Target, the metallo-beta-lactamase domain-containing protein from Phocaeicola vulgatus: MHAILNTFKSGVGDCVFMRLIKDDATFSIMIDCGKYTPEINLFIKEKLHKHIDLLIVTHIDDDHINGVCEMLIAMPEITIGKIFYNCYQLLSGEGAF

Starting nanobody, numbered sequentially along the chain: QVQLVESGGGVVQAGGSLRLSCAASGSLDGLLPVAWYRQAPGNVRRLVAAIRTASGSTNYEDSVRGRFTISRDNAENTVSLQMNSLKPEDTAIYYCNVIQLNPRANTIPRSWGQGTQVTVSS

In silico complex, binder last:
């Protein structure tokens, strides 16, 4: 098994993608995104085929989730397998969407 | 899953106004953005306007900027699209979409309404 890591700089809060490849299987992961850019849009379309198996949002404040929201608005056809996010902030009311 | 009901479509003369409404049957707290899309005959569904429910931040397609206004009413659990200075090119079926975060199911189900027809006659 090997992994391909792609990090896109977006000022504060980078966009991180990982593809885990084992035999013929590929598993795609997105971890946070501060800002959605045309380069990221092209990457998702060309390399991920508009699908992300696992979306991880480590904090739900704007600096970590803003690019995720922009992605979801810009690419309504995208499919997401699973999402994990920090529920503590929702329970406390901090960084609510 | 949130259920959505769009309303406010109809037939209007060019230069006229309409107000579309998207009513949600469930809680919008913690939800990702609410957006209006439109689909003209023979075309793909395209973004019109979006509002982030937590911050109130808005985003508009260039062709509608300055003419359309998206807003939300927390008390009524609704999102509205005020459409002014309507043009025949605005003729389409308008869809409300809510992007939900469901921590129990760990998924992002998209909720679409049935759509509401807007027809702008010259």
């Amino acid at each position: 098994m090997h992994a391909i890591l792609n990090t896109f700089k977006s000022g504060v809060g980078d966009c991180v993608f990982m593809r885990l490849i084992k035999d013929d299987a590929t598993f795609s992961i997105m971890i946070d995104c501060g800002k959605y850019t045309p380069e990221i849009n092209l990457f998702i379309k060309e390399k991920l085929h508009k699908h992300i198996d696992l979306l991880i949002v480590t904090h739900i404040d704007d600096d970590h989730i803003n690019g995720v929201c922009e992605m979801l608005i810009a690419m309504p056809e995208i499919t997401i397998g699973k999402i994990f996010y920090n529920c503590y902030q929702l329970l406390s009311g901090e960084g609510a969407f | 899953q949130v259920q959505l009901v769009e309303s406010g479509g109809g037939v209007v003369q060019a230069g006229g106004s309409l107000r579309l409404s998207c009513a949600a049957s469930g809680s919008l707290d913690g939800l990702l953005p609410v957006a209006w899309y439109r689909q003209a005959p023979g075309n793909v569904r395209r973004l019109v306007a979006a509002i982030r429910t937590a911050s109130g931040s808005t985003n508009y397609e260039d062709s509608v900027r300055g003419r359309f206004t998206i807003s939300r009413d927390n008390a009524e659990n609704t999102v509205s699209l005020q459409m002014n200075s309507l043009k025949p090119e605005d003729t389409a079926i308008y869809y409300c979409n809510v992007i939900q975060l469901n921590p129990r199911a760990n998924t992002i189900p998209r909720s679409w309404g049935q759509g509401t027809q807007v027809t702008v006659s010259s």

All structures and binding outcomes described here came from computational prediction, and none was measured.

## Step 1: binder position 52

Leucine in place of Arg52, in CDR2, was predicted to leave binding about the same. The arginine had formed a salt bridge with target Asp62, hydrogen-bonded to Asn66 and rested against Cys69. Leucine instead lay along the target helix at Cys69, Glu70 and Ile73, while binder Thr53 and Ser55 took up contact with Asp62. These gains probably offset the lost polar bonds. The starting design remained the baseline.

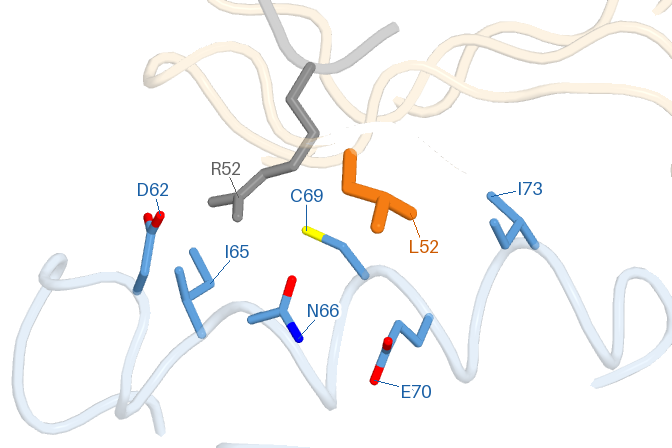
Leucine in place of Arg52 near target Asp62, Asn66, Cys69, Glu70 and Ile73, with the old side chain gray, the new one orange and target residues blue. Throughout, dashed lines are the polar contacts of just the one model drawn; the text counts only contacts that most of the models share.

## Step 2: binder positions 31 and 110

Introducing methionine in place of Leu31 and tyrosine in place of Arg110 brought a large decline in predicted binding. Leu31, in CDR1, had made no stable contact, whereas Arg110, in CDR3, had hydrogen-bonded to the backbone of target Leu72 and Pro76 and leaned on the Pro76 ring. The variant could not be placed reliably. Losing those bonds was a plausible cause, although the replacements were not separated.

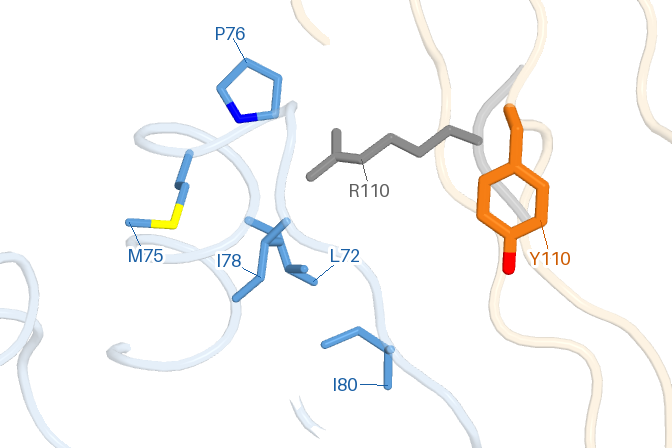
Tyrosine in place of Arg110, overlaid on the earlier pose near target Leu72 and Pro76.

## Step 3: binder position 50

The predicted effect of tryptophan in place of Ala50 was neutral. This CDR2 alanine had touched target Ile73; tryptophan kept that contact and also reached Glu70. The site apparently had room for a large ring but gained little from it, and alanine was retained.

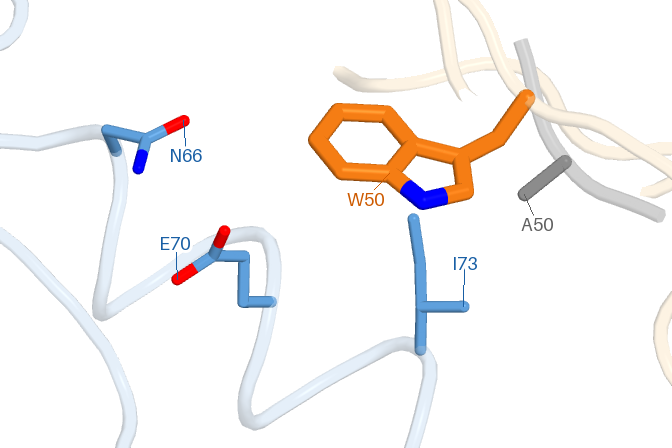
Tryptophan in place of Ala50 near target Glu70 and Ile73.

## Step 4: binder position 110

The variant with isoleucine in place of Arg110 showed a large loss of predicted affinity and had no dependable binding mode. Isoleucine cannot reach and donate hydrogen bonds to the backbone of target Leu72 and Pro76 as arginine did. Made alone, this replacement suggested that hydrophobic bulk was no substitute for those bonds.

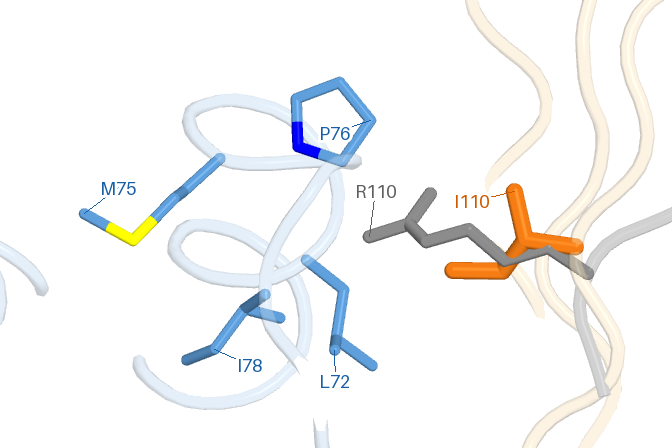
Isoleucine in place of Arg110 near target Leu72 and Pro76.

## Step 5: binder position 53

Little effect on affinity was expected from aspartate in place of Thr53. This CDR2 threonine had made no lasting contact. Aspartate brought a negative charge close to target Asp62, and binder Arg52 lost its contact with Cys69. Any repulsion seemed tolerable, and the baseline stood.

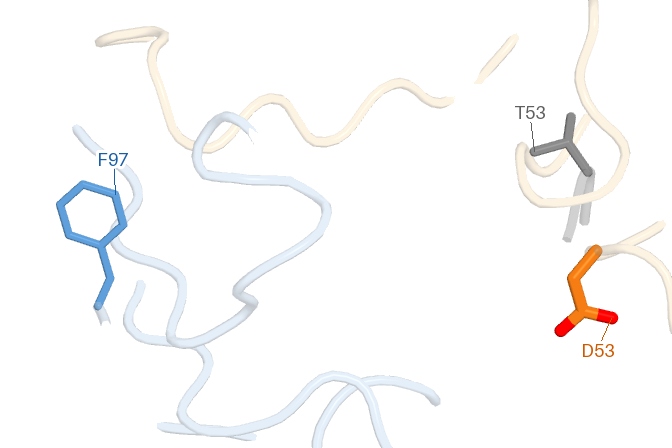
Aspartate in place of Thr53, shown with target Phe97.

## Step 6: binder positions 53 and 106

Together, isoleucine in place of Thr53 and glycine in place of Asn106 left modelled binding essentially unchanged. Position 53 still made no stable contact. Asn106, in CDR3, had formed a backbone-to-backbone hydrogen bond with Ile83 in a target strand and lain against Phe84. Glycine only grazed the stretch from Ile80 to Ile83, and binder Ile108 lost contact with Ile83. The contacts did not explain why these losses cost so little, and neither replacement was kept.

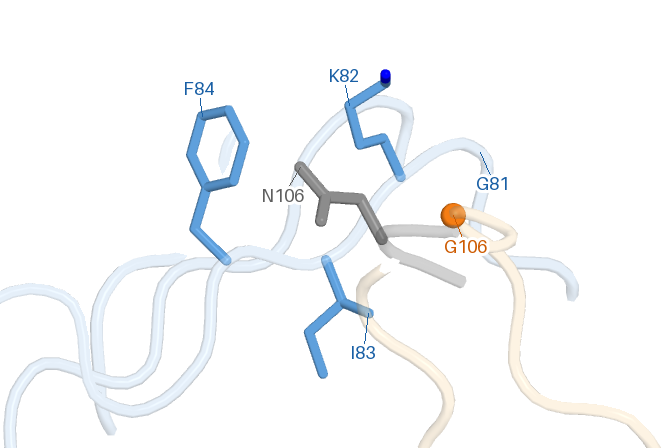
Glycine in place of Asn106 beside target Gly81, Lys82, Ile83 and Phe84.

## Step 7: binder positions 52 and 107

Introducing lysine in place of Arg52 and leucine in place of Thr107 produced a steep fall in predicted binding, with no reliable placement on the target. Lysine preserved the charge that had paired with target Asp62, but lacked arginine's flat, multi-donor head. Thr107, in CDR3, had only brushed target Gly81 and Ile83. Either replacement, or both, could have been responsible.

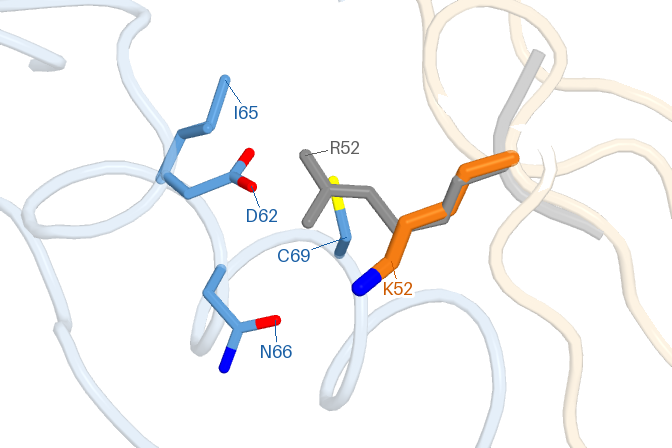
Lysine in place of Arg52, overlaid on the earlier pose near target Asp62, Asn66 and Cys69.

## Step 8: binder position 108

The computed effect of glycine in place of Ile108 was negligible. This CDR3 isoleucine had nestled against target Ile80 and Ile83, whereas glycine scarcely reached Ile80. The binder shifted, bringing its Pro109 onto target Thr79 and breaking the backbone bond between its Asn106 and target Ile83. The rearrangement may have compensated for the missing side chain. Isoleucine was retained.

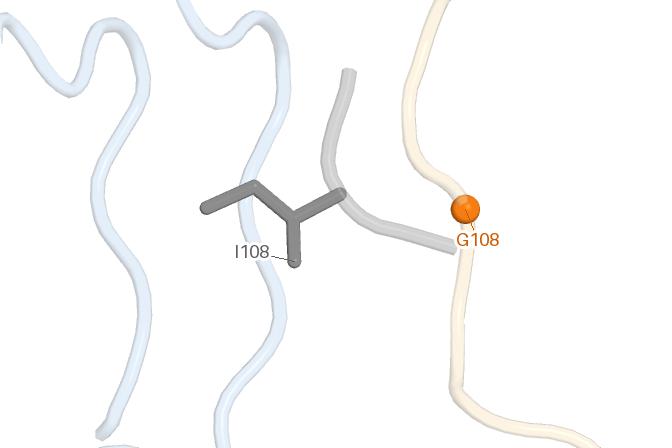
Glycine in place of Ile108, with the old binder overlaid on the new pose.

## Step 9: binder position 55

The variant with phenylalanine in place of Ser55 lost predicted affinity and could not be positioned with confidence. This CDR2 serine had no stable contact in the baseline, so no broken bond explained the result. It had reached target Asp62 in step 1, however, and a large nonpolar ring may have fitted poorly near that acidic loop residue.

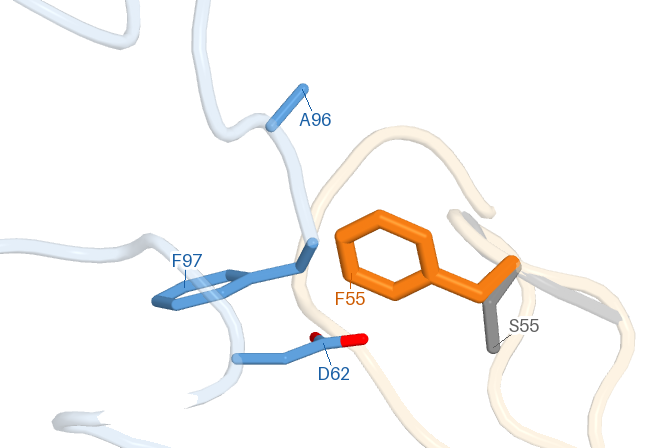
Phenylalanine in place of Ser55, overlaid on the earlier pose near target Asp62, Ala96 and Phe97.

## Step 10: binder position 110

The expected effect on affinity of proline in place of Arg110 was detrimental, and the binding mode became uncertain. Proline constrains the backbone and cannot donate hydrogen bonds. As with isoleucine, losing arginine's bonds to the backbone of target Leu72 and Pro76 was the likely cause.

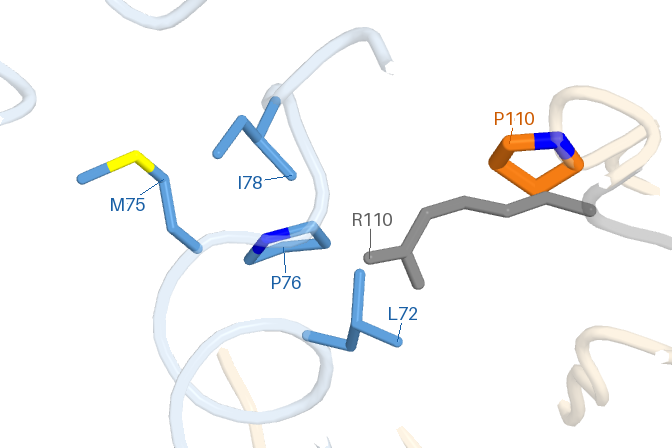
Proline in place of Arg110, overlaid on the earlier pose near target Leu72 and Pro76.

## Step 11: binder position 32

When introduced into CDR1, glycine in place of Leu32 improved predicted binding. Leucine had only skimmed target Cys69 and Leu72, and glycine made no stable contact, so the contacts did not explain the gain. Less bulk or a more flexible backbone may have helped the loop settle against the helix. This variant became the baseline.

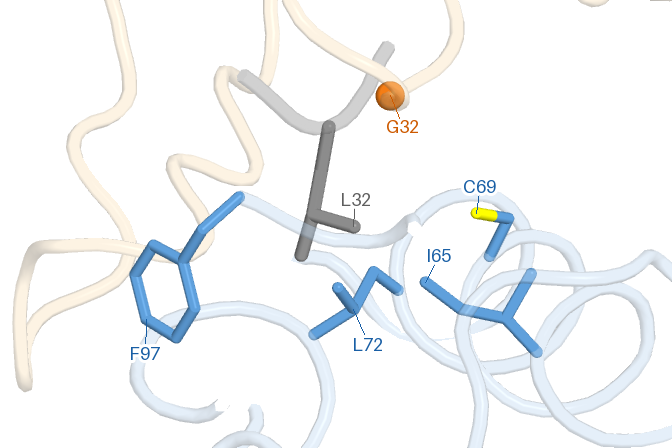
Glycine in place of Leu32 near target Ile65, Cys69 and Leu72.

## Step 12: binder position 52

Introducing serine in place of Arg52 caused a large decline in modelled binding and left no trustworthy pose. Serine was probably too short either to reproduce arginine's bonds to target Asp62 and Asn66 or to cover Cys69, as both arginine and leucine had done.

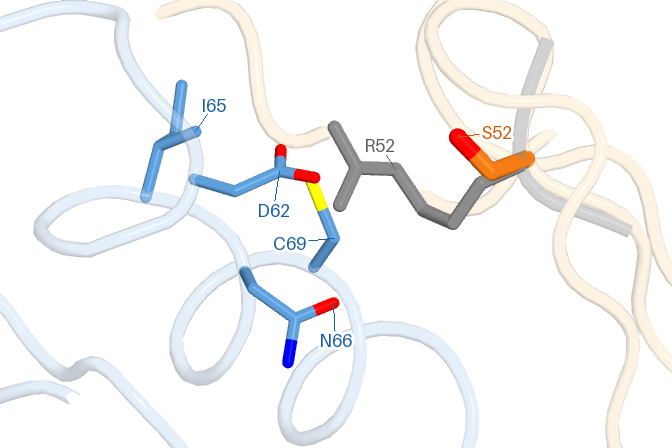
Serine in place of Arg52, overlaid on the earlier pose near target Asp62, Asn66 and Cys69.

## Step 13: binder position 52

On the Gly32 baseline, the predicted effect of leucine in place of Arg52 was again neutral. Leucine gave up the bonds to target Asp62 and Asn66 and lay against Cys69 and Glu70. Binder Thr53 gained a hydrogen bond to Asp62, while binder Ile108 lost a contact with Leu72. The exchange appeared even, and the baseline was unchanged.

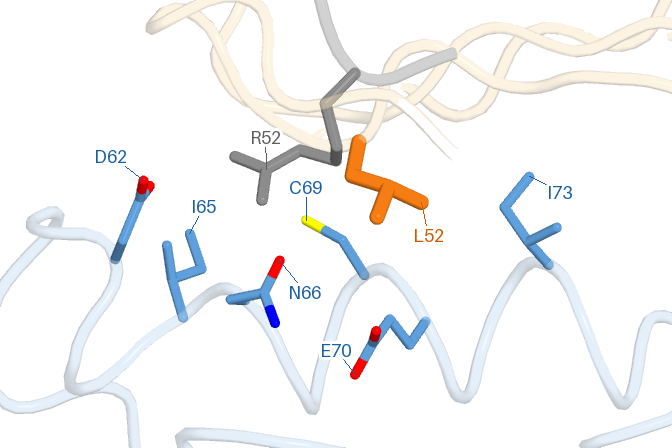
Leucine in place of Arg52 near target Asp62, Cys69 and Glu70.

## Step 14: binder positions 105 and 110

The variant with aspartate in place of Ala105 and glycine in place of Arg110 had lower predicted affinity. Ala105, in CDR3, had lightly touched target Ile83 and Tyr85, and Arg110 had engaged Leu72 and Pro76; neither new residue held a contact. The binder shifted, its framework Tyr37 losing Ile73 and Pro76 and its Pro33 moving from Ile73 to Ile65. New contacts from binder Arg46 to Pro76 and Ser55 to Asp62 apparently fell short. This fitted an anchoring role for Arg110, although aspartate may have contributed.

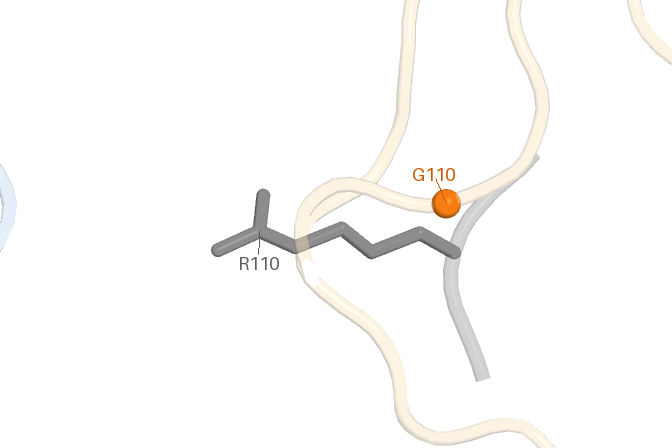
Glycine in place of Arg110, with the old binder overlaid on the new pose.

## Step 15: binder position 106

The expected effect on affinity of isoleucine in place of Asn106 was beneficial. Isoleucine kept the backbone hydrogen bond to target Ile83, although the contact with Phe84 lapsed, and binder Leu101 came to rest on target Leu72. Beta-branched residues favor extended backbones, so isoleucine may have steadied CDR3 alongside the target strand. It joined Gly32 in the baseline.

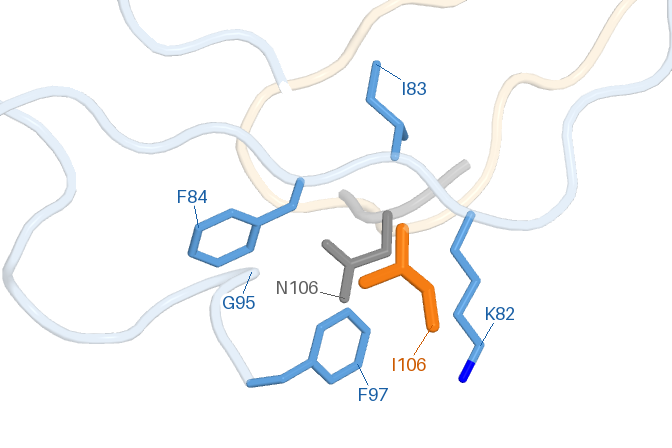
Isoleucine in place of Asn106 beside target Lys82, Ile83 and Phe84.

## Step 16: binder positions 52 and 105

Introduced together, isoleucine in place of Arg52 and serine in place of Ala105 improved predicted binding. Isoleucine traded the bonds to target Asp62 and Asn66 for packing against Cys69 and Glu70. Binder Thr53 settled onto Asn66 and Cys69, and Ser55 hydrogen-bonded to Asp62, while binder Tyr37 lost Pro76 and Ile108 lost Leu72. Serine, like alanine, only brushed target Ile83 and Tyr85. A closer CDR2 fit was a plausible explanation, but neither replacement was tested alone. Both entered the baseline.

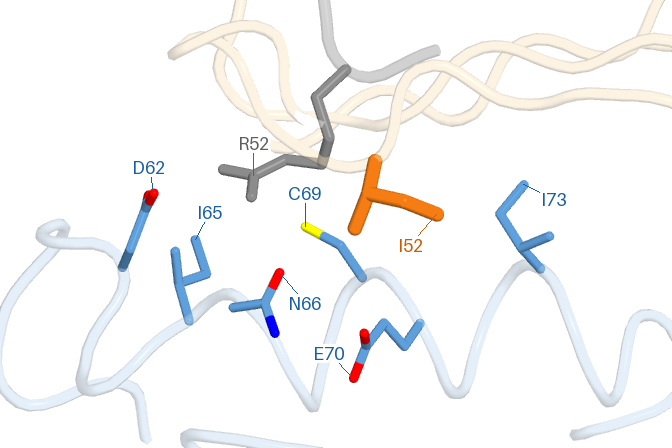
Isoleucine in place of Arg52 near target Asp62, Asn66, Cys69 and Glu70.

## Step 17: binder positions 32 and 53

Introducing leucine in place of Gly32 and isoleucine in place of Thr53 sharply reduced predicted binding, and no reliable pose emerged. Leucine reversed the favorable replacement of step 11. Isoleucine at 53 had been tolerated in step 6, but threonine now sat against target Asn66 and Cys69, where a larger, nonpolar group may have fitted less well. Their shares of the loss were unresolved.

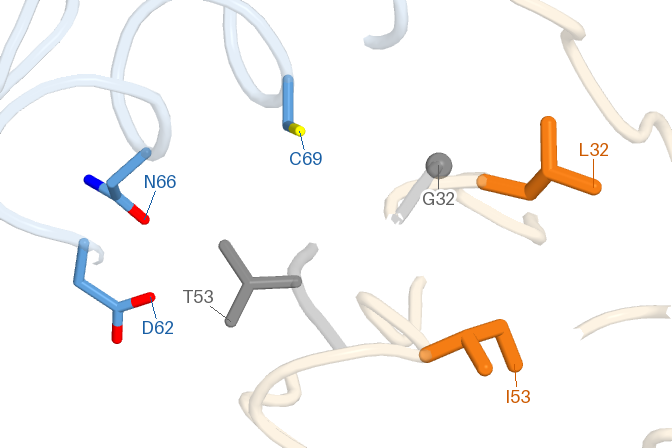
Isoleucine in place of Thr53 and leucine in place of Gly32, overlaid on the earlier pose with target Asp62, Asn66 and Cys69.

## Step 18: binder position 109

The computed effect of glutamate in place of Pro109 was unfavorable. Neither residue held a target contact, but the surrounding CDR3 rearranged. Binder Leu101 left target Leu72 for Tyr85, taking over a backbone hydrogen bond from binder Asn102, and Ile108 regained Leu72. Proline's rigidity may therefore have helped to shape the loop, and it was retained.

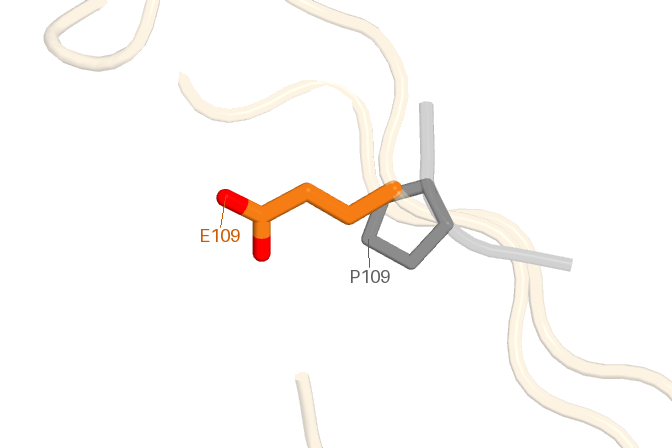
Glutamate in place of Pro109, with no target residue close enough to be drawn.

## Step 19: binder position 102

The variant with phenylalanine in place of Asn102 showed a loss of predicted affinity. The backbone of this CDR3 asparagine had hydrogen-bonded to target Tyr85, which phenylalanine only grazed. Binder Leu31 lost target Ile60 and Ile65, and Leu101 lost Leu72, although Tyr37 regained Pro76. The bulky ring seemed to disturb both CDR3 and CDR1, and it was not kept.

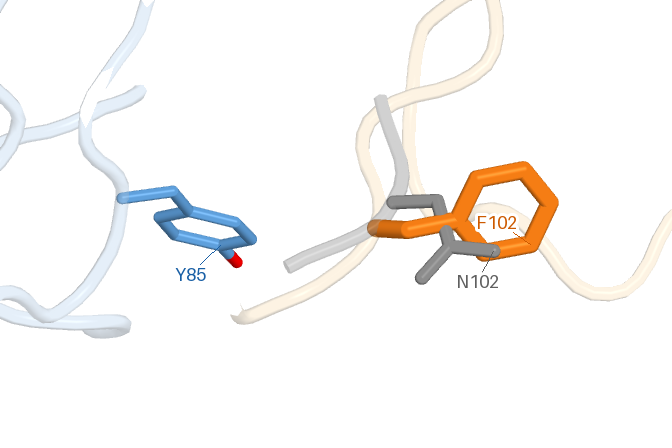
Phenylalanine in place of Asn102 beside target Tyr85.

## Final design and target preferences

The best design was the baseline from step 16, with glycine in place of Leu32, isoleucine in place of Arg52, serine in place of Ala105 and isoleucine in place of Asn106. It was predicted to bind far better than the starting nanobody, with a confidently modelled interface.

Final sequence: QVQLVESGGGVVQAGGSLRLSCAASGSLDGLGPVAWYRQAPGNVRRLVAAIITASGSTNYEDSVRGRFTISRDNAENTVSLQMNSLKPEDTAIYYCNVIQLNPRSITIPRSWGQGTQVTVSS

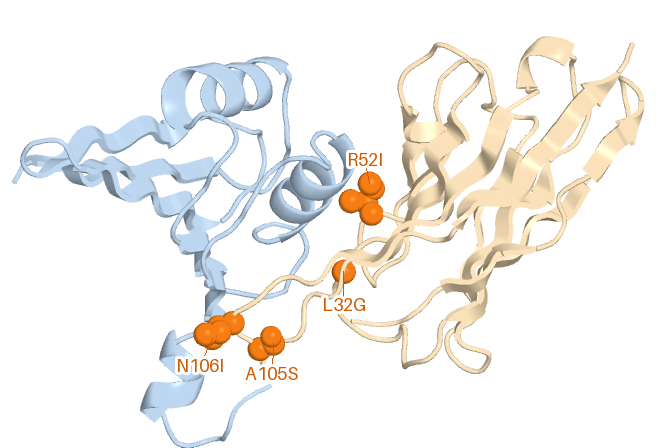
The final complex, with the target pale blue, the binder pale orange and the side chains that differ from the start as orange spheres.

The predictions favored largely nonpolar coverage of the target helix. Binder Pro33, Leu47 and Ala50 met Ile73, Ile99 and Leu101 met Leu72, and Leu31 reached Ile65 and the nearby Ile60. At the helix's end, binder Tyr37 bonded to the backbone of Ile73 and Trp112 lay on Pro76. Arginine was preferred at binder position 110, probably for its bonds to the backbone of Leu72 and Pro76; every variant lacking it fared worse.

Over target Cys69, the predictions favored a substantial side chain at binder position 52. The salt bridge appeared dispensable when leucine or isoleucine covered the helix and small polar neighbors, Thr53 or Ser55, reached Asp62. Along the target strand, they favored isoleucine at binder position 106, whose backbone paired with Ile83 and which lay against Lys82 and Phe84 in the final model, with binder Asn102 and Pro103 at Tyr85.

Away from direct contact, the predictions preferred glycine at binder position 32 and proline at 109. They argued against serine at 52, phenylalanine at 55 or 102, and removal of Arg110, while extra bulk at 50 offered no advantage.